The target is glutathione S-transferase from Rhynchospora.

Target sequence: MLQEAREAFKTLEQALGSKNFFGGDQIGYLDLAIGWYAFWIPIYEEIESVSIVDNKNAPLLKAWFAKILDVDMIKTSLPPRDKVYEFSKHLQAHWRNASPLK

Starting nanobody, numbered sequentially along the chain: EVQLVESGGGLVQAGGSLRLSCVASGILLELFPHAWYRQPPGNERDWVATIAGQLPIYADSVKGRFTVSRDNAKNTLYLQMNSLEPEDTATYYCWDMFFNIWGQGTLVTVSS

Predicted structure:
Amino acid sequence: MLQEAREAFKTLEQALGSKNFFGGDQIGYLDLAIGWYAFWIPIYEEIESVSIVDNKNAPLLKAWFAKILDVDMIKTSLPPRDKVYEFSKHLQAHWRNASPLK
Amino acid sequence: EVQLVESGGGLVQAGGSLRLSCVASGILLELFPHAWYRQPPGNERDWVATIAGQLPIYADSVKGRFTVSRDNAKNTLYLQMNSLEPEDTATYYCWDMFFNIWGQGTLVTVSS
Repeated sequence: MLQEAREAFKTLEQALGSKNFFGGDQIGYLDLAIGWYAFWIPIYEEIESVSIVDNKNAPLLKAWFAKILDVDMIKTSLPPRDKVYEFSKHLQAHWRNASPLK
Repeated sequence: EVQLVESGGGLVQAGGSLRLSCVASGILLELFPHAWYRQPPGNERDWVATIAGQLPIYADSVKGRFTVSRDNAKNTLYLQMNSLEPEDTATYYCWDMFFNIWGQGTLVTVSS
């Protein structure tokens, strides 16, 4: 799963290229469809202490994360980051301890 | 333990409507991104819609006909399907994109 995610983001990096957004100079349909990555992926990385999208592997996509989160439509649609982080952190501890298949 | 359970599928006439439900346990749906996918018989799963936070996004094939929504009090995701066509026949799946958890699916059959 983690390796598959890294490969998928490398593909997205290539598709983004040097554009500001997948739609070019302005946000397009793909930017809306996958804009959630910019918010939730960094939280996952922080909690699991892993690197999926970073300046080594996908610098342009990493820069896109910051740009897409500044788009008003995206910014105003997001849940509170603190609640997402705290809930994910709580679930991570419970999930690791409760599942016999980990 | 995170679990997603879809329901509400069935047989419906073309032009009809159906509402699917996805009940979650172990997570708060309002905090994580979710998607609806569908798998037509003998085909691969196709993306239908995503909801992340309060932003819904739809595949072109369902835009204007389908609406995704969430009832946070019931921790339930909905897919309202209107103006159904035989091409909408598929098993519909709910997906938590953060934890990569899929439901079991619910079958929708649209007769002509």

Every effect described here is judged from computed structures of the complex, and none has been confirmed by experiment.

The first mutant changes the nanobody's alanine 59 to proline and phenylalanine 98 to tyrosine, and is predicted to improve binding. In CDR3, Tyr98 keeps the old ring's packing against the target's Trp40, Tyr44 and Ser88 and adds a hydrogen bond to Gln92. Pro59, in CDR2, only grazes the target's Tyr29, as alanine did. The new hydroxyl is the likelier contributor, though the replacements are not tested apart. This mutant becomes the current lead.

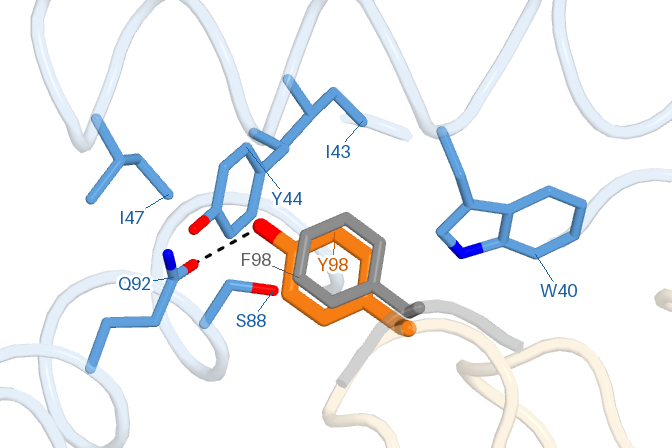
Phenylalanine 98 to tyrosine near the target's Trp40, Tyr44, Ser88 and Gln92, with the old side chain gray, the new one orange and target residues blue. The close-ups each come from a single predicted structure, whose polar contacts are dashed; the text counts only contacts that most of the models share.

With proline 33 changed to aspartate and isoleucine 57 to threonine, predicted affinity falls sharply. In the lead, Pro33 of CDR1 rests on the target's Trp36 and Trp40, and Ile57 of CDR2 on Leu32 and Ala33. The mutant has no reliable placement, perhaps because polar groups suit these hydrophobic patches poorly.

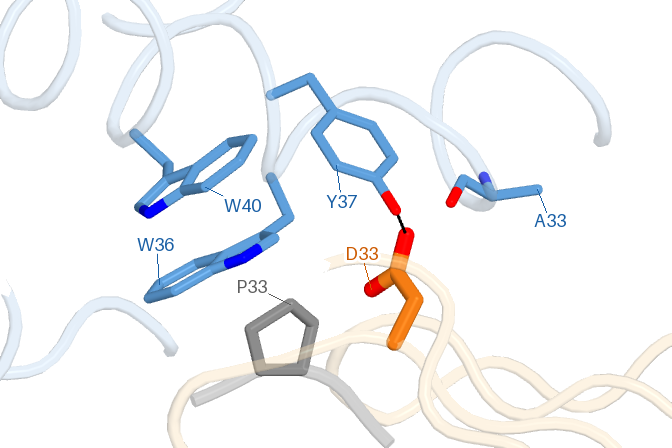
Proline 33 to aspartate, with the target's Trp36 and Trp40.

Changing glycine 53 to serine and tyrosine 58 to tryptophan, both in CDR2, is predicted to impair binding severely. Ser53 gains a hydrogen bond to the backbone of the target's Ser77 and packs against Leu78 and Pro79. However, the backbone hydrogen bond from position 58 to the target's Tyr29 disappears, as does framework Trp47's packing there. Those losses may outweigh the gains.

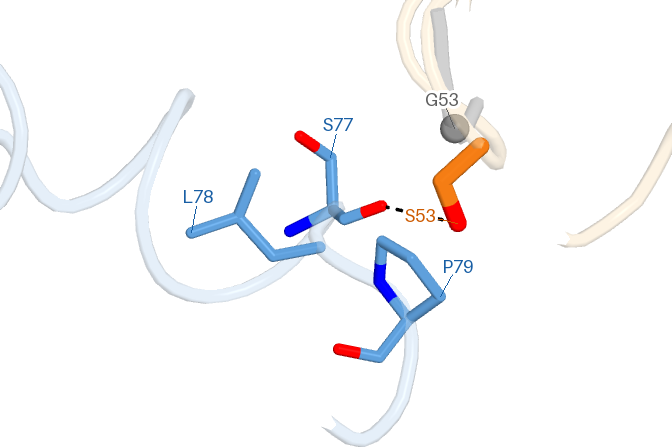
Glycine 53 to serine, with the target's Ser77, Leu78 and Pro79.

Next come phenylalanine 32 to tyrosine and phenylalanine 99 to tryptophan, and predicted affinity rises. Tyr32, in CDR1, stays on the target's Phe87 and now hydrogen-bonds to Ser88. The larger ring of Trp99, in CDR3, extends its coverage from the target's Leu91 and Gln92 to Ser88 and Trp95. Either could help, and the pair prevails even though Tyr98 loses its bond to Gln92. Both join the current lead.

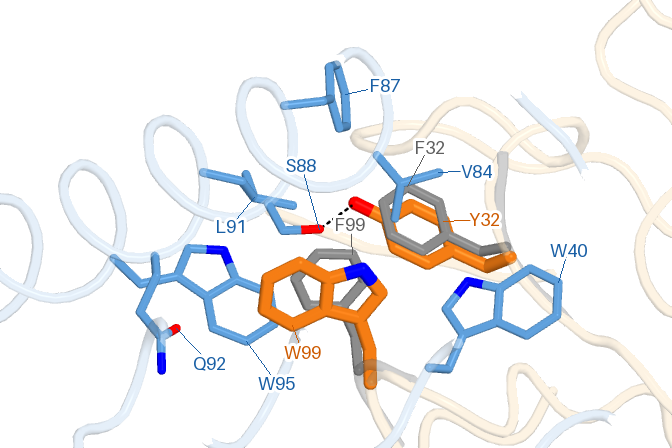
Phenylalanine 32 to tyrosine and phenylalanine 99 to tryptophan, with the target's Phe87, Ser88, Leu91, Gln92 and Trp95.

A mutant combining leucine 28 to valine, methionine 97 to tryptophan and asparagine 100 to aspartate shows a steep fall in predicted affinity. In the lead, Leu28 of CDR1 meets the target's Phe87. In CDR3, Met97 meets the target's Trp36, while Asn100 has no steady partner. The mutant's position is too uncertain to reveal a cause.

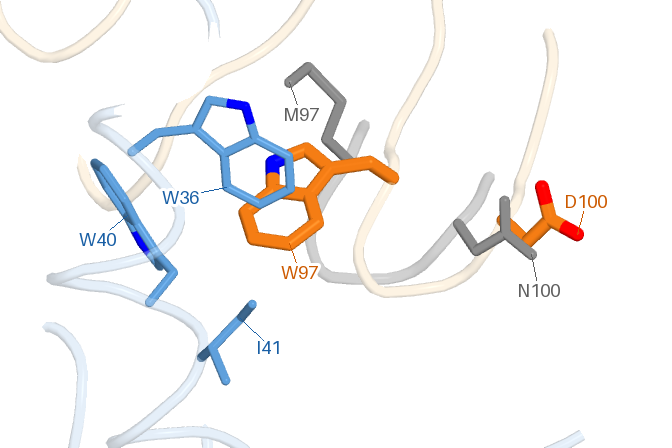
Methionine 97 to tryptophan and asparagine 100 to aspartate, overlaid on the lead's pose, with the target's Trp36, Trp40 and Ile41.

Pairing histidine 34 to threonine with methionine 97 to tryptophan is predicted to impair binding. Position 34, in CDR1, makes no lasting contact either way. Trp97 reaches beyond the target's Trp36 to Tyr37 and Trp40, hydrogen-bonding to Tyr37. But the nanobody's Leu31 loses its backbone hydrogen bond to Trp40, Pro33 leaves that ring, and Val2 leaves the target's Trp95. The bulkier side chain may be gaining contact at its neighbors' expense.

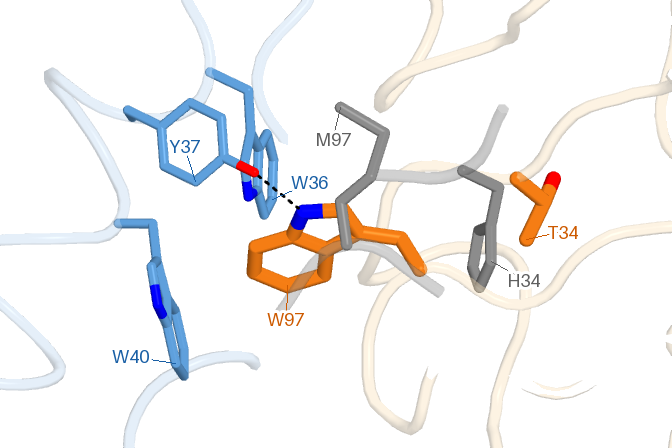
Methionine 97 to tryptophan and histidine 34 to threonine, with the target's Trp36, Tyr37 and Trp40.

When tyrosine 32 goes to isoleucine, glycine 53 to leucine and tryptophan 99 to phenylalanine, predicted affinity falls a long way. No dependable pose emerges. Isoleucine cannot supply Tyr32's hydrogen bond to the target's Ser88, phenylalanine offers less surface than tryptophan, and leucine adds bulk where glycine skirted the target's Trp40, Ser77 and Pro79. Any of these could matter.

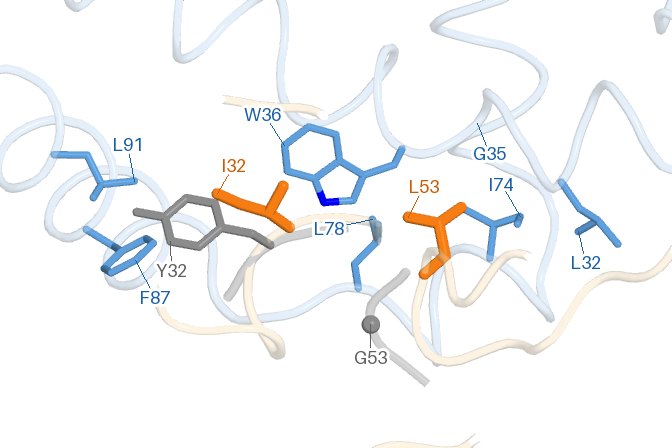
Glycine 53 to leucine and tyrosine 32 to isoleucine, with target residues including Trp36, Leu78 and Phe87.

Isoleucine 27 to tyrosine, together with proline 59 to phenylalanine, is predicted to impair binding greatly. Tyr27, in CDR1, keeps the contact with the target's Phe87 and adds Leu91, while Phe59 merely brushes Tyr29, as proline did. These contacts do not explain the drop.

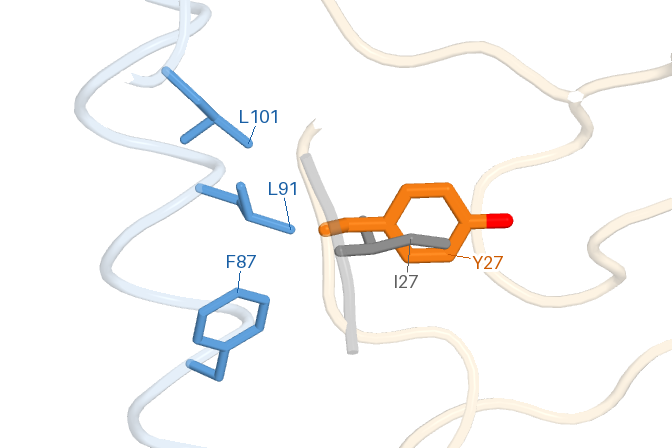
Isoleucine 27 to tyrosine, with the target's Phe87 and Leu91.

The next replacements are glutamine 54 to phenylalanine, isoleucine 57 to phenylalanine and tryptophan 99 to phenylalanine. Predicted affinity falls heavily, and the complex cannot be modelled with confidence. In the lead, Gln54 of CDR2 pairs backbone to backbone with the target's Ser77, and Ile57 fits against Tyr29, Leu32 and Ala33. Rigid rings might crowd these sites, although the smaller side chain at 99 could also be responsible.

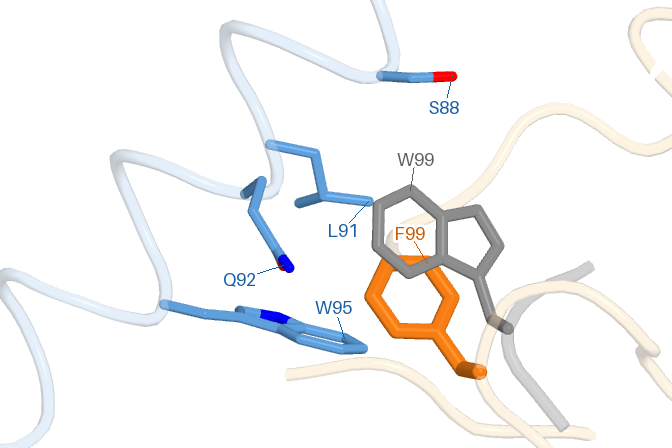
Tryptophan 99 to phenylalanine, overlaid on the lead's pose, with the target's Ser88, Leu91, Gln92 and Trp95.

For leucine 28 to valine with methionine 97 to tryptophan, predicted affinity falls. Val28 still touches the target's Phe87, and Trp97 again covers Trp36, Tyr37 and Trp40, with a hydrogen bond to Tyr37. Once more the nanobody's Leu31 and Pro33 lose their hold on Trp40. The recurrence suggests that this arrangement of Trp97 disturbs CDR1.

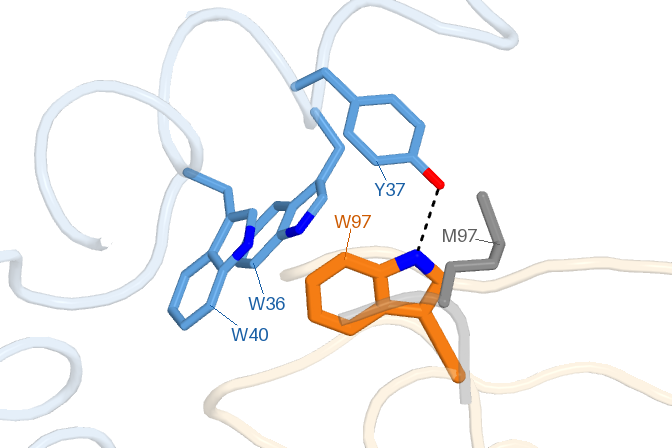
Methionine 97 to tryptophan, with the target's Trp36, Tyr37 and Trp40.

Combining leucine 28 to valine with asparagine 100 to aspartate is predicted to impair binding drastically. The lead's Leu28 packs against the target's Phe87 and its Asn100 has no stable contact, but the mutant yields no trustworthy pose for comparison. Both mutants carrying this pair fare very poorly, for reasons the contacts leave open.

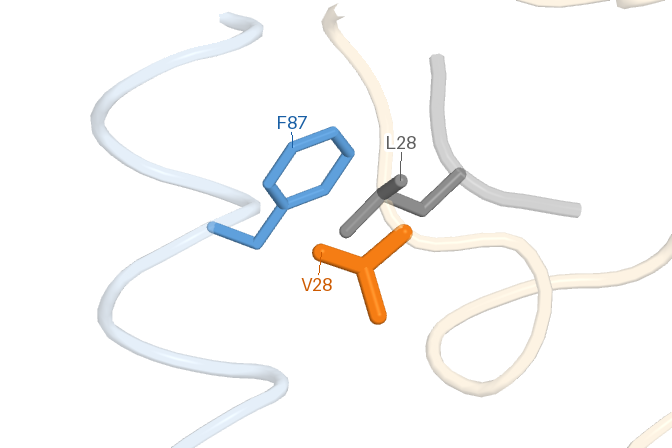
Leucine 28 to valine, with the target's Phe87.

After glutamate 30 to isoleucine, tyrosine 98 to leucine and tryptophan 99 to phenylalanine, predicted affinity falls far below the lead's. Glu30, in CDR1, only skims the target's Pro79, whereas Tyr98 and Trp99 spread over residues including Trp40, Tyr44, Leu91 and Trp95. Reduced aromatic surface in CDR3 is a plausible cause, but the mutant's placement is too doubtful to confirm it.

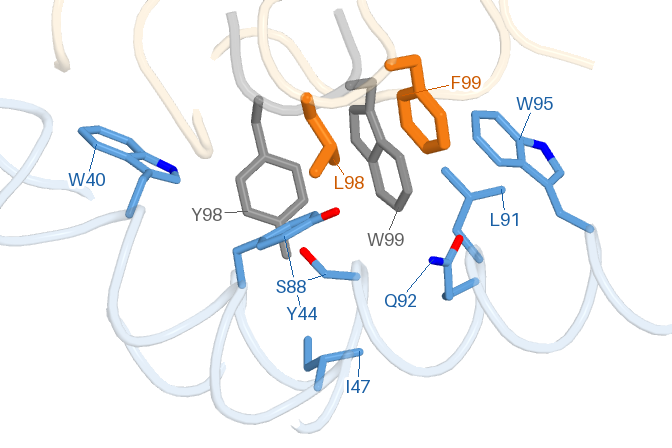
Tyrosine 98 to leucine and tryptophan 99 to phenylalanine, overlaid on the lead's pose, with target residues including Trp40, Tyr44, Leu91 and Trp95.

Isoleucine 27 to alanine plus leucine 55 to phenylalanine brings a large fall in predicted affinity. Alanine trims a side chain that lay against the target's Phe87, while phenylalanine enlarges a CDR2 residue that met Met73. With no settled pose, neither replacement can be singled out.

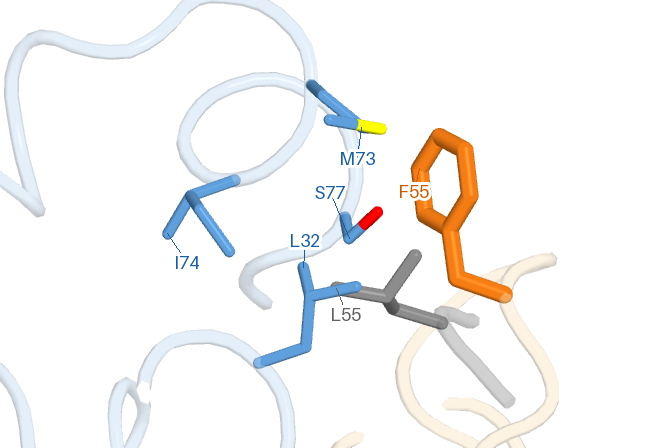
Leucine 55 to phenylalanine, with the target's Leu32, Met73, Ile74 and Ser77.

Changing proline 33 to alanine, leucine 55 to phenylalanine and tyrosine 98 to threonine is predicted to impair binding substantially. Phe55 adds the target's Leu32 to its Met73 contact. Thr98 hydrogen-bonds to the target's Trp36 and still touches Trp40, but gives up Tyr44 and Ser88. The nanobody's Ala33 and Ala52 no longer reach Trp40, and Leu31 loses its bond to it. The smaller side chains probably leave this aromatic patch poorly covered.

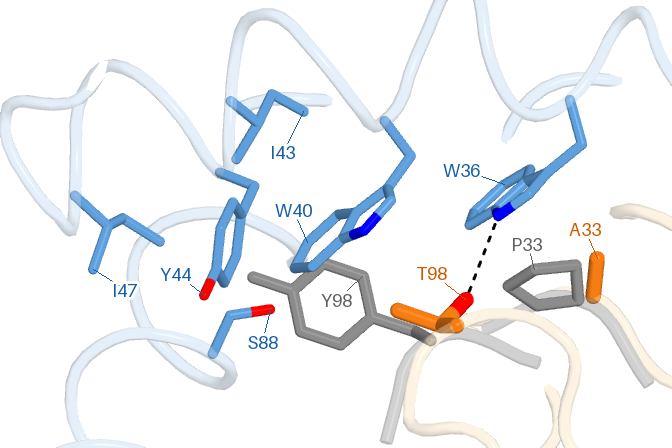
Tyrosine 98 to threonine and proline 33 to alanine, with the target's Trp36, Trp40, Tyr44 and Ser88.

Histidine 34 to threonine, methionine 97 to tryptophan and asparagine 100 to aspartate together are predicted to improve binding. Trp97 packs against the target's Trp36, Tyr37, Trp40 and Ile41, now without the Tyr37 hydrogen bond, and the nanobody's Leu31 and Pro33 keep their grip on Trp40. Glu30 gains a salt bridge to the target's Lys83, though Ile57 leaves Leu32. Thr34 has no steady contact, and Asp100 only grazes the target's Met1.

Asp100 is nevertheless the sole difference from the earlier Thr34 and Trp97 mutant, so it helps in this setting, perhaps by altering how CDR3 sits. It gave no such benefit alongside Val28. All three replacements enter the current lead.

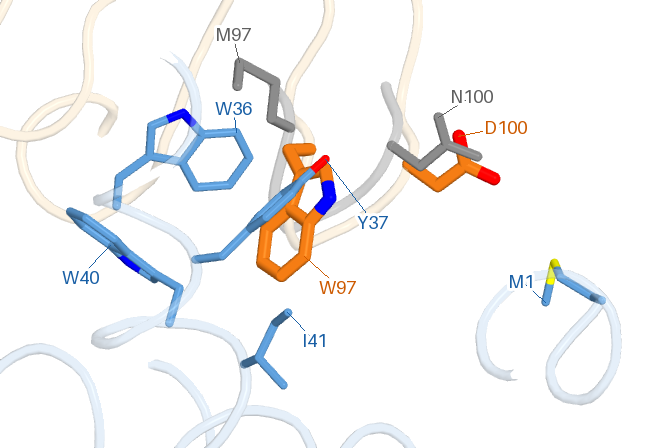
Methionine 97 to tryptophan and asparagine 100 to aspartate, with the target's Met1, Trp36, Tyr37, Trp40 and Ile41.

With leucine 55 changed to tyrosine and aspartate 100 to proline, predicted affinity falls steeply. The nanobody shifts on the target: Tyr55 leaves Met73 and barely reaches His94, while the backbone of Pro100 hydrogen-bonds to Ser77. Glu30's salt bridge to Lys83 and Val2's packing on Leu91 are lost. Either the larger, more polar ring or proline's constraint on the loop might cause the move.

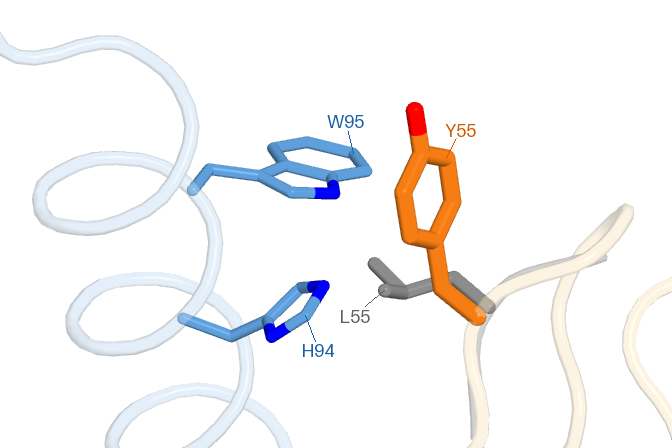
Leucine 55 to tyrosine, with the previous nanobody overlaid on the new pose, near the target's His94 and Trp95.

The best design is therefore the lead carrying Tyr32, Thr34, Pro59, Trp97, Tyr98, Trp99 and Asp100. Its interface is modelled with confidence, and it is predicted to bind far better than the starting nanobody.

Final sequence: EVQLVESGGGLVQAGGSLRLSCVASGILLELYPTAWYRQPPGNERDWVATIAGQLPIYPDSVKGRFTVSRDNAKNTLYLQMNSLEPEDTATYYCWDWYWDIWGQGTLVTVSS

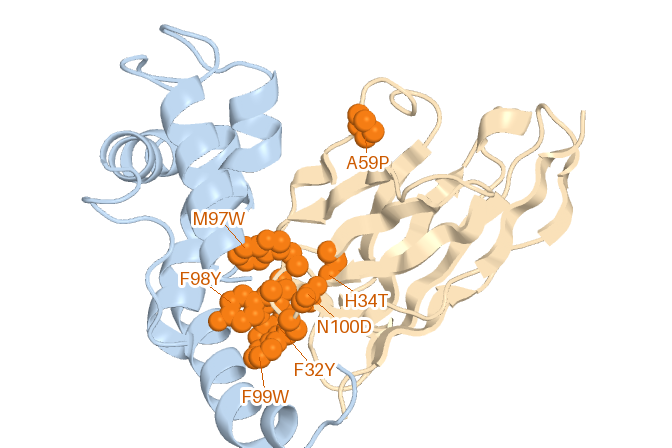
The final complex, with the target pale blue, the nanobody pale orange and side chains that differ from the start as orange spheres.

Against this target, the predictions favor large aromatics in CDR3: tryptophan at 97 over the target's Trp36, Tyr37, Trp40 and Ile41, tyrosine at 98 against Trp40 and Tyr44, and tryptophan at 99 along Ser88, Leu91 and Gln92. Trp97 pays off only in the mutant that also has Thr34 and Asp100, where CDR1 keeps its hold on Trp40.

In CDR1, they favor hydrophobic Leu28 and Leu31 on the target's Phe87, Pro33 on Trp36 and Trp40, a tyrosine at 32 that can hydrogen-bond to Ser88, and an acidic residue at 30 facing Lys83. In CDR2, they favor aliphatic side chains at 55 and 57, with the backbone bonds from Gln54 to the target's Ser77 and from Tyr58 to Tyr29 intact.

Mutants that shrink positions 98 or 99, replace Pro33 or Gly53, put rings at 55 or 57, or carry Val28 all fare worse in the predictions, though each includes other replacements. Above all, the predictions argue against gaining a new contact at the cost of those already made around the target's Trp40.